Researcher: The target is a phage associated protein.

Target sequence: MTEKIQPLTKADLEAAVADVEYQRFGETCTVCALVLKSGFVVIGKSACLLPSMFDEEVGRKMAYEDAVNQMWALEGYRAKTNQYADLMLAGG

Starting minibinder: MSLRERILEVIQKSIEQMGELSPDGAQELRDFRAEGHSEDLVEFMEENPELMEMYDAAPEGQLAQFYKNLADDLVLFMRRVLEREAQ

Co-folded model of the target and the binder:
Amino acid sequence: MTEKIQPLTKADLEAAVADVEYQRFGETCTVCALVLKSGFVVIGKSACLLPSMFDEEVGRKMAYEDAVNQMWALEGYRAKTNQYADLMLAGG
Amino acid sequence: MSLRERILEVIQKSIEQMGELSPDGAQELRDFRAEGHSEDLVEFMEENPELMEMYDAAPEGQLAQFYKNLADDLVLFMRRVLEREAQ
């Protein structure tokens, strides 16, 4: 039945988030900081190319999605690192 | 390769890059093109020639970032067109 590890969902990742902070830089850049319950901080950003196109709502949305995508990369690294450590039978 | 052909390629790459971050957003842009707005996107790029200038100046290692940033402009442009049509 289950030869695969059950995948985490976006909702699982979002549950680890304690706070979301936004900051605009310049005319086109929005930064999103996801402050995790662990105290770790994950950063996402968005930047359109033309100042005349900037929209705060879209900028925040895209920066948030970028930050969540960064959490996927961290989770993937952690899971593979733990698997490797388990294979080595606590060699460390 | 003509300017138009380069613009079409850049638009396609930007939509592909967006698909990694926001699959629904990328699908909306693809639908926008399929609904007859491909020429509107080309005109947008032609009316803002600094976009292709930025593309031409971008180092290869920065192209993914360029495409991601351009995707924001394309979504915003699409919203303006669709809002105008809804009036």

Modeller: All structures and binding outcomes discussed here are computed, not measured.

Researcher: The first step puts leucine in place of Asp73, on the binder's helix 5. The aspartate touches target Cys48 and Leu49 and hydrogen-bonds to the backbone of target Leu49 and Leu50. What happens?

Modeller: The variant is a far poorer predicted binder, with no reliable placement on the target. Leucine's side chain cannot form hydrogen bonds, so it probably leaves that loop's backbone without a partner. The starting design remains the parent sequence, the best so far and the basis for the next step.

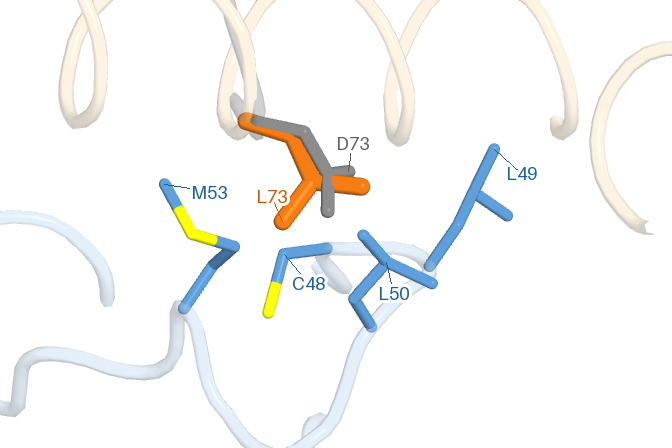
Leucine (orange) in place of binder Asp73 (gray), overlaid on the parent's pose, with target Cys48, Leu49, Leu50 and Met53 in blue. Dashes in these pictures mark polar contacts in a single prediction; the discussion ignores those that don't recur across predictions.

Researcher: On binder helix 1, Met18 rests against target Met62. What about tryptophan in place of Met18?

Modeller: Predicted binding is about the same, so methionine stays. The ring keeps the contact and also reaches target Glu65, apparently to little benefit.

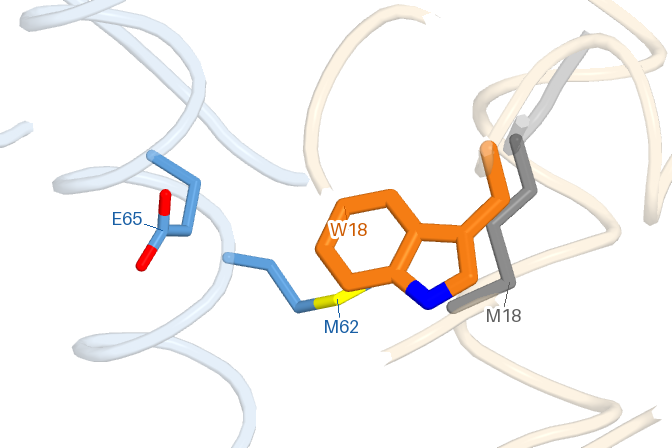
Tryptophan in place of binder Met18, with target Met62 and Glu65.

Researcher: Next is asparagine in place of Lys68 on binder helix 5, where the lysine forms a salt bridge with target Asp66.

Modeller: That gives a comparable predicted binder, and the parent sequence stands. Asparagine makes no lasting contact with the target, which suggests the salt bridge contributes little.

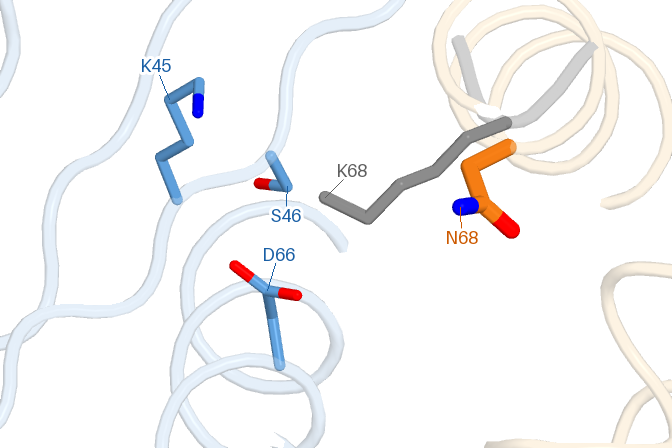
Asparagine in place of binder Lys68, with target Lys45, Ser46 and Asp66.

Researcher: And phenylalanine in place of Leu70, which lies against target Leu49 from the same binder helix?

Modeller: The prediction hardly moves, and leucine is retained. Phenylalanine meets the same residue, so either hydrophobic side chain seems to serve.

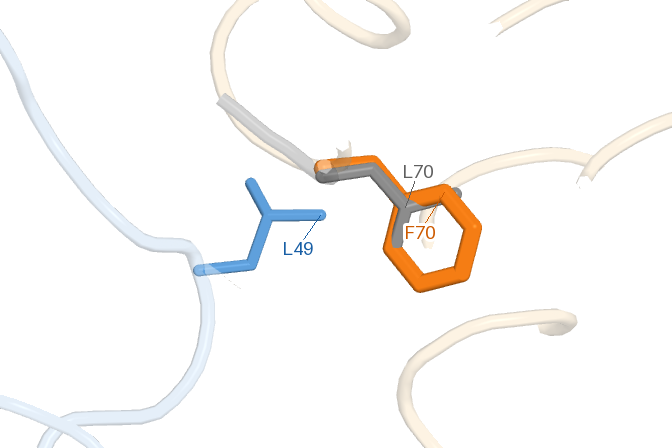
Phenylalanine in place of binder Leu70, beside target Leu49.

Researcher: Glu50, on binder helix 4, touches target Leu50. How does tyrosine in place of Glu50 fare?

Modeller: It makes a poorer predicted binder and is dropped. No dependable bound arrangement emerges, so the contacts cannot tell us whether the added bulk or the lost charge is responsible.

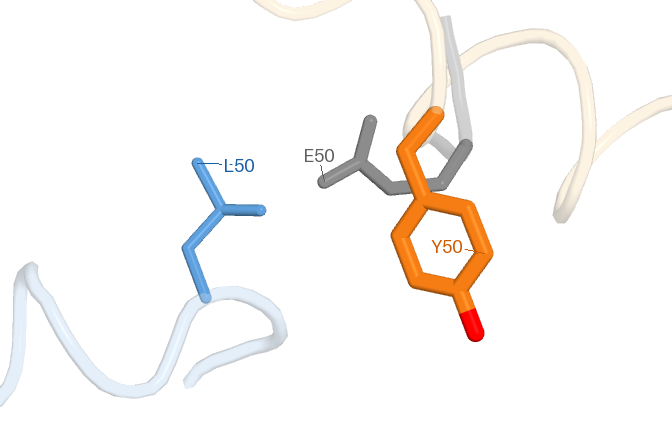
Tyrosine in place of binder Glu50, beside target Leu50.

Researcher: What about glutamine in place of Glu20 on binder helix 1? The glutamate only grazes target Asn69.

Modeller: Predicted binding is essentially unchanged, so the parent sequence stays. Glutamine grazes the same residue, and the charge probably matters little this far toward the edge.

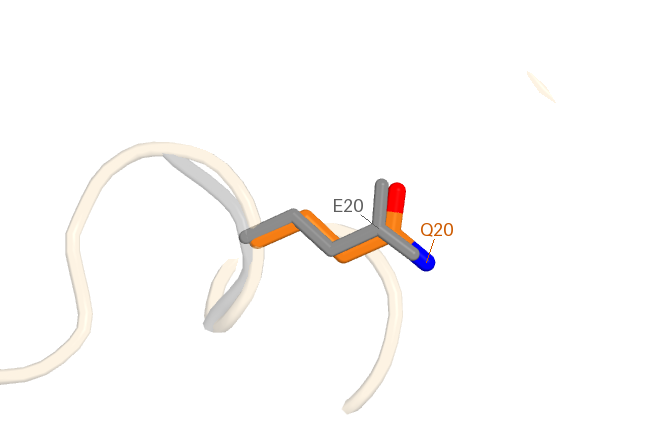
Glutamine in place of binder Glu20, with no target residue near enough to show.

Researcher: Its neighbour, binder Leu21, contacts target Asp66 and Asn69. What does tryptophan in place of Leu21 do?

Modeller: This is a better predicted binder and becomes the parent sequence. Tryptophan keeps target Asn69 and trades Asp66 for Met62. A broad aromatic face probably finds a more suitable partner in methionine than leucine has in a charged aspartate.

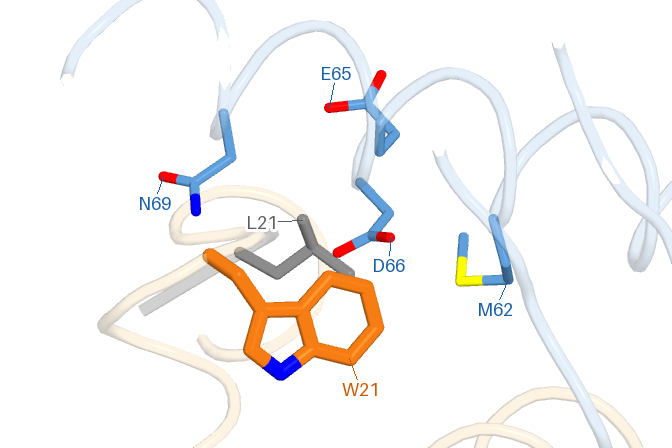
Tryptophan in place of binder Leu21, with target Met62, Glu65, Asp66 and Asn69.

Researcher: In this parent sequence, Asp72 on binder helix 5 touches target Ala47, Cys48 and Met62 and hydrogen-bonds to the Ala47 backbone. What follows from tyrosine in place of Asp72?

Modeller: The result is a better predicted binder, and the replacement is carried forward. Tyrosine lies against target Ser46, Ala47, Cys48, Phe54, Val58, Gly59 and Met62, and hydrogen-bonds to the backbone of target Asp55. It likely fills the space between the target's loop and helix while anchoring its hydroxyl. Elsewhere, binder Asp73 gains target Met53, binder Leu76 loses target Cys48, and binder Lys68 loses a hydrogen bond to the backbone of target Lys45.

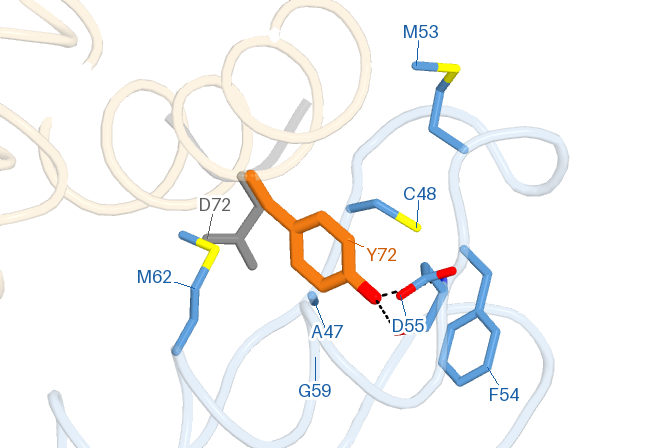
Tyrosine in place of binder Asp72, with target Ala47, Cys48, Met53, Phe54, Asp55, Gly59 and Met62.

Researcher: Now take serine in place of Asp73. This binder aspartate touches target Cys48, Leu49 and Met53, and still bonds to the backbone of target Leu49 and Leu50.

Modeller: Serine yields a much poorer predicted binder, so aspartate stays. It merely brushes target Leu49 and Met53, the backbone bonds vanish, and nearby contacts shift, with binder Asn48 moving from target Leu50 to Met53. Polarity alone seems insufficient, as serine lacks aspartate's reach and charge.

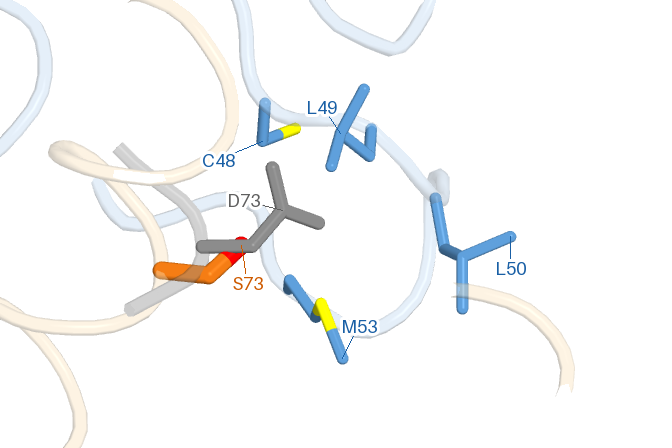
Serine in place of binder Asp73, with target Cys48, Leu49, Leu50 and Met53.

Researcher: One turn along, binder Leu76 meets target Met53, Asp55 and Val58. What about valine in place of Leu76?

Modeller: With valine the design is a better predicted binder, and it takes over as the parent sequence. The same target residues stay in contact, while binder Val75 gains target Val58 and binder Tyr72 loses target Phe54. The shorter side chain may let helix 5 settle more snugly, though the contacts do not establish that.

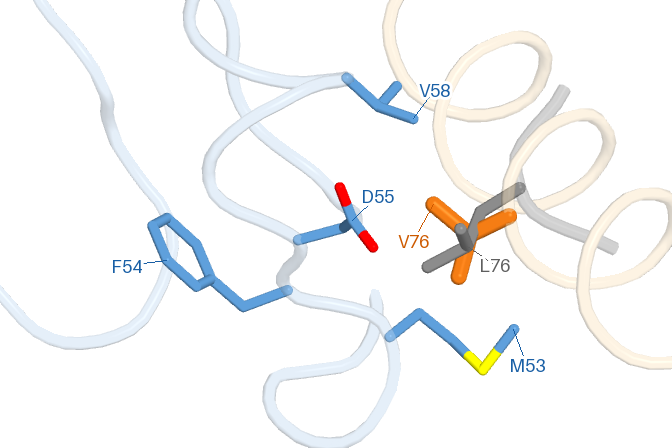
Valine in place of binder Leu76, with target Met53, Phe54, Asp55 and Val58.

Researcher: Binder Met18 has no consistent target contact in the current parent sequence. Does leucine in place of Met18 matter?

Modeller: It is neither a better nor a poorer predicted binder, and is not kept. Leucine just skims target Met62. As with tryptophan here, the position looks peripheral.

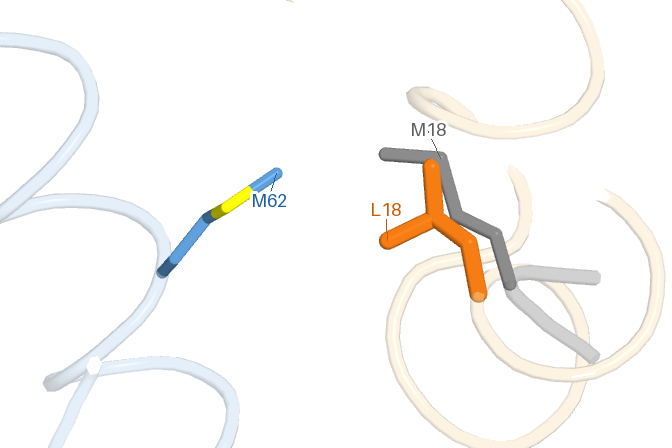
Leucine in place of binder Met18, near target Met62.

Researcher: Gly25, on binder helix 2, also lacks a stable contact. What happens with leucine in place of Gly25?

Modeller: Predicted binding stays level, and glycine remains. Leucine reaches target Lys61 and binder Met18 regains target Met62, while binder Ser22 exchanges its hydrogen bond to target Glu65 for simple contact. These changes may offset one another.

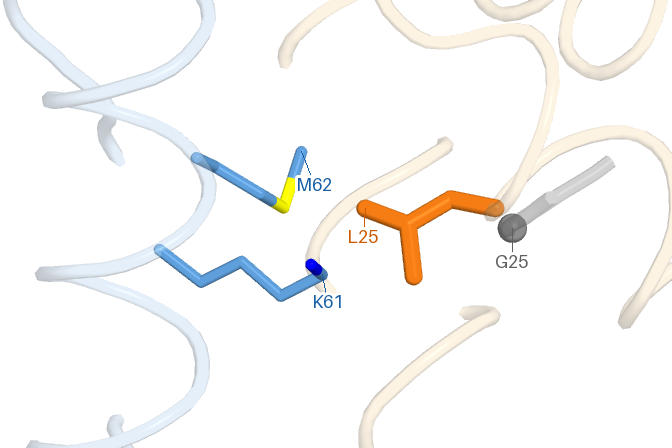
Leucine in place of binder Gly25, with target Lys61 and Met62.

Researcher: And tyrosine in place of Asp73, the binder residue that touches target Cys48, Leu49 and Met53 and bonds to the loop backbone?

Modeller: A far poorer predicted binder results, and it is set aside. It has no convincing position on the target. Aliphatic, small polar and aromatic replacements all fall well short here, which points to the loss of the carboxylate as the shared cause.

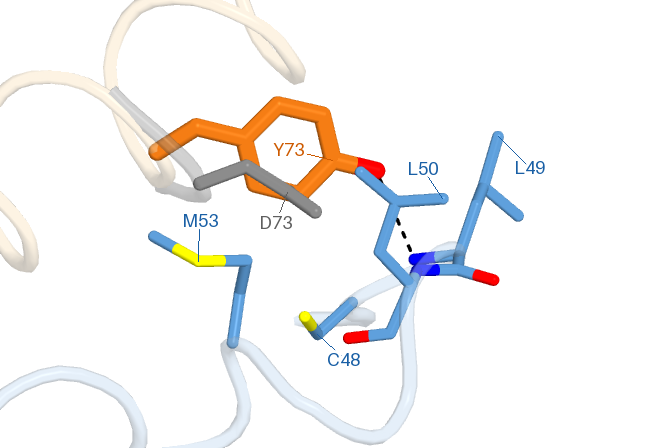
Tyrosine in place of binder Asp73, with target Cys48, Leu49, Leu50 and Met53.

Researcher: Further along helix 5, binder Arg80 touches target Met53 and hydrogen-bonds to the backbone of target Ser52. What does aspartate in place of Arg80 do?

Modeller: The two are similar predicted binders, so arginine is kept. Aspartate holds no regular target contact, but binder Arg79 gains a salt bridge with target Asp55, which may compensate.

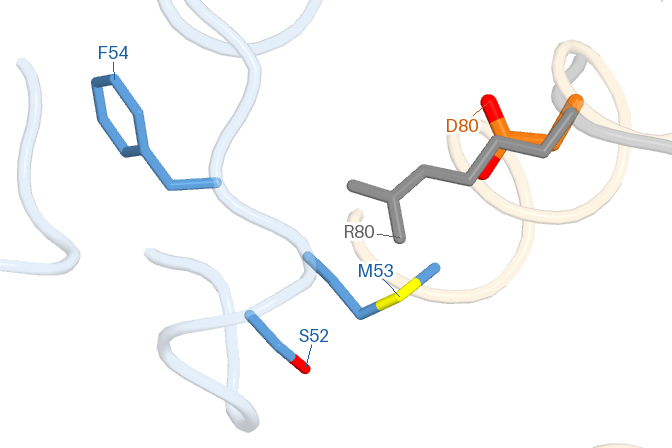
Aspartate in place of binder Arg80, with target Ser52, Met53 and Phe54.

Researcher: On binder helix 3, Phe44 sits against target Leu50 and Met53. How about tyrosine in place of Phe44?

Modeller: There is no appreciable change in predicted binding, and the parent sequence holds. The ring keeps both contacts, and the hydroxyl appears to add nothing.

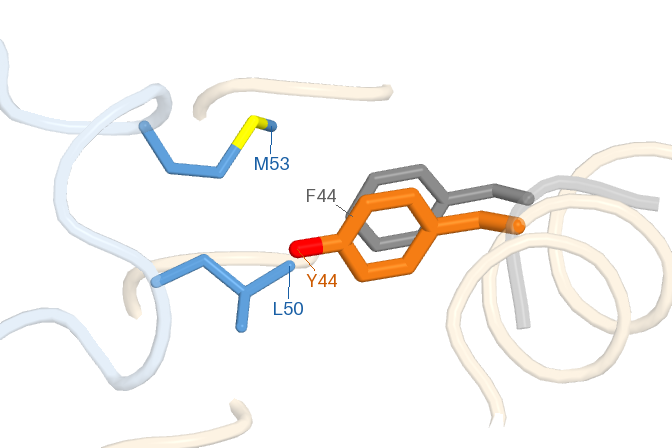
Tyrosine in place of binder Phe44, with target Leu50 and Met53.

Researcher: The next step is methionine in place of Tyr72. The binder's tyrosine contacts target Ser46, Ala47, Cys48, Val58, Gly59 and Met62, and bonds to the backbone of target Asp55.

Modeller: That is a poorer predicted binder, so tyrosine stays. Methionine keeps most contacts but loses target Gly59 and the hydrogen bond. Since aspartate also trails tyrosine, the site probably favors a ring with a polar tip, although these steps do not separate the two features.

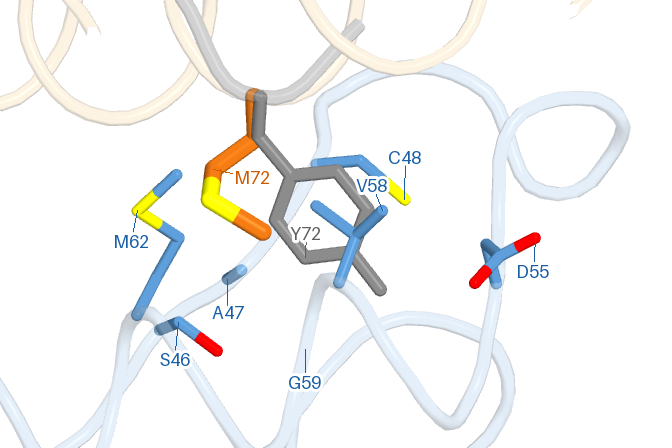
Methionine in place of binder Tyr72, with target Ser46, Ala47, Cys48, Asp55, Val58, Gly59 and Met62.

Researcher: Returning to the binder's salt bridge with target Asp66, what about arginine in place of Lys68?

Modeller: It comes out as an equivalent predicted binder and is not adopted. Arginine keeps the bridge, leans on Asp66 and adds hydrogen bonds to the backbone of target Lys45 and Met62. Neither removing nor adding polar contacts matters much here, perhaps because water competes for them.

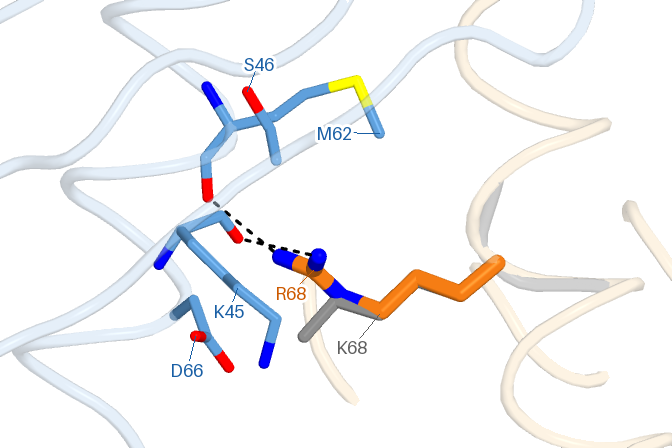
Arginine in place of binder Lys68, with target Lys45, Ser46, Met62 and Asp66.

Researcher: Leu51, on binder helix 4, touches target Leu49 and Leu50. What comes of valine in place of Leu51?

Modeller: Predicted binding is much as before, and leucine remains. Valine reaches only target Leu50, but other binder residues surround target Leu49 and probably cover the loss.

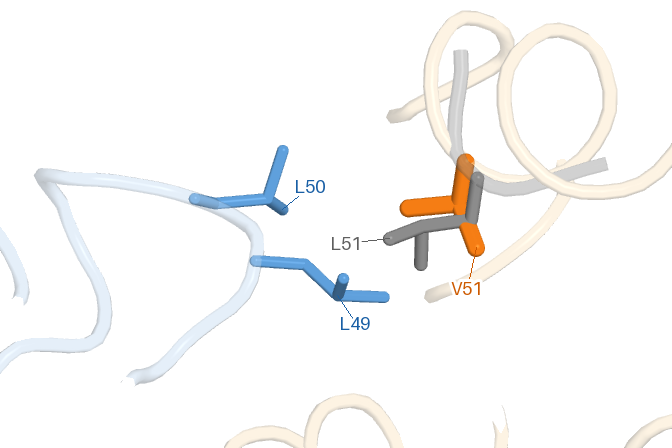
Valine in place of binder Leu51, with target Leu49 and Leu50.

Researcher: Phe66, on binder helix 5, also contacts target Leu49. And tyrosine in place of Phe66?

Modeller: The variant roughly matches the parent sequence as a predicted binder, so phenylalanine stays. Tyrosine preserves the contact, presumably through the ring they share.

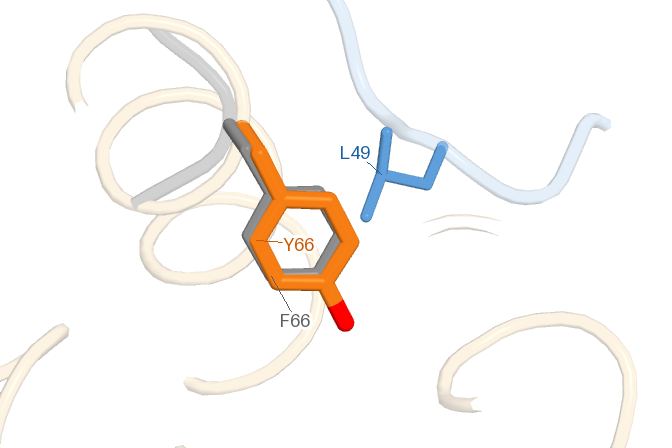
Tyrosine in place of binder Phe66, beside target Leu49.

Researcher: Which design ranks highest overall?

Modeller: The one with tryptophan in place of Leu21, tyrosine in place of Asp72 and valine in place of Leu76. It is a far better predicted binder than the start, and its interface is modelled with confidence.

Its sequence is: MSLRERILEVIQKSIEQMGEWSPDGAQELRDFRAEGHSEDLVEFMEENPELMEMYDAAPEGQLAQFYKNLAYDLVVFMRRVLEREAQ

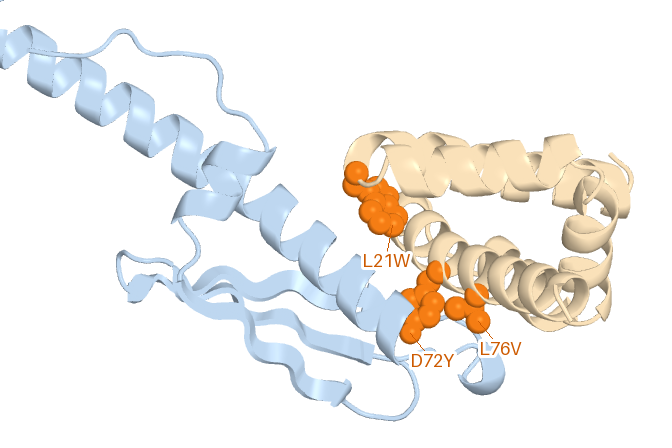
The final complex, with the target pale blue, the binder pale orange and the side chains that differ from the start as orange spheres.

Researcher: So what does this target want from a binder?

Modeller: The predictions favor an interface centred on binder helix 5. Position 73 calls for aspartate, bonding to the backbone of target Leu49 and Leu50. Position 72 does best with tyrosine, stretching from target Ala47 and Cys48 to Val58 and Met62 and bonding to the Asp55 backbone. Compact valine is favored over leucine at binder position 76, and tryptophan over leucine at 21, where it meets target Met62.

Around that core, binder positions 44, 51, 66 and 70 cover target Leu49, Leu50 and Met53 and tolerate the largely hydrophobic alternatives tried. The replacements at binder positions 18, 20, 25, 68 and 80 leave predicted binding about level, even when they add contacts. What the predictions advise against is giving up the binder's Asp73, exchanging its Tyr72 for methionine or aspartate, or putting tyrosine in place of its Glu50.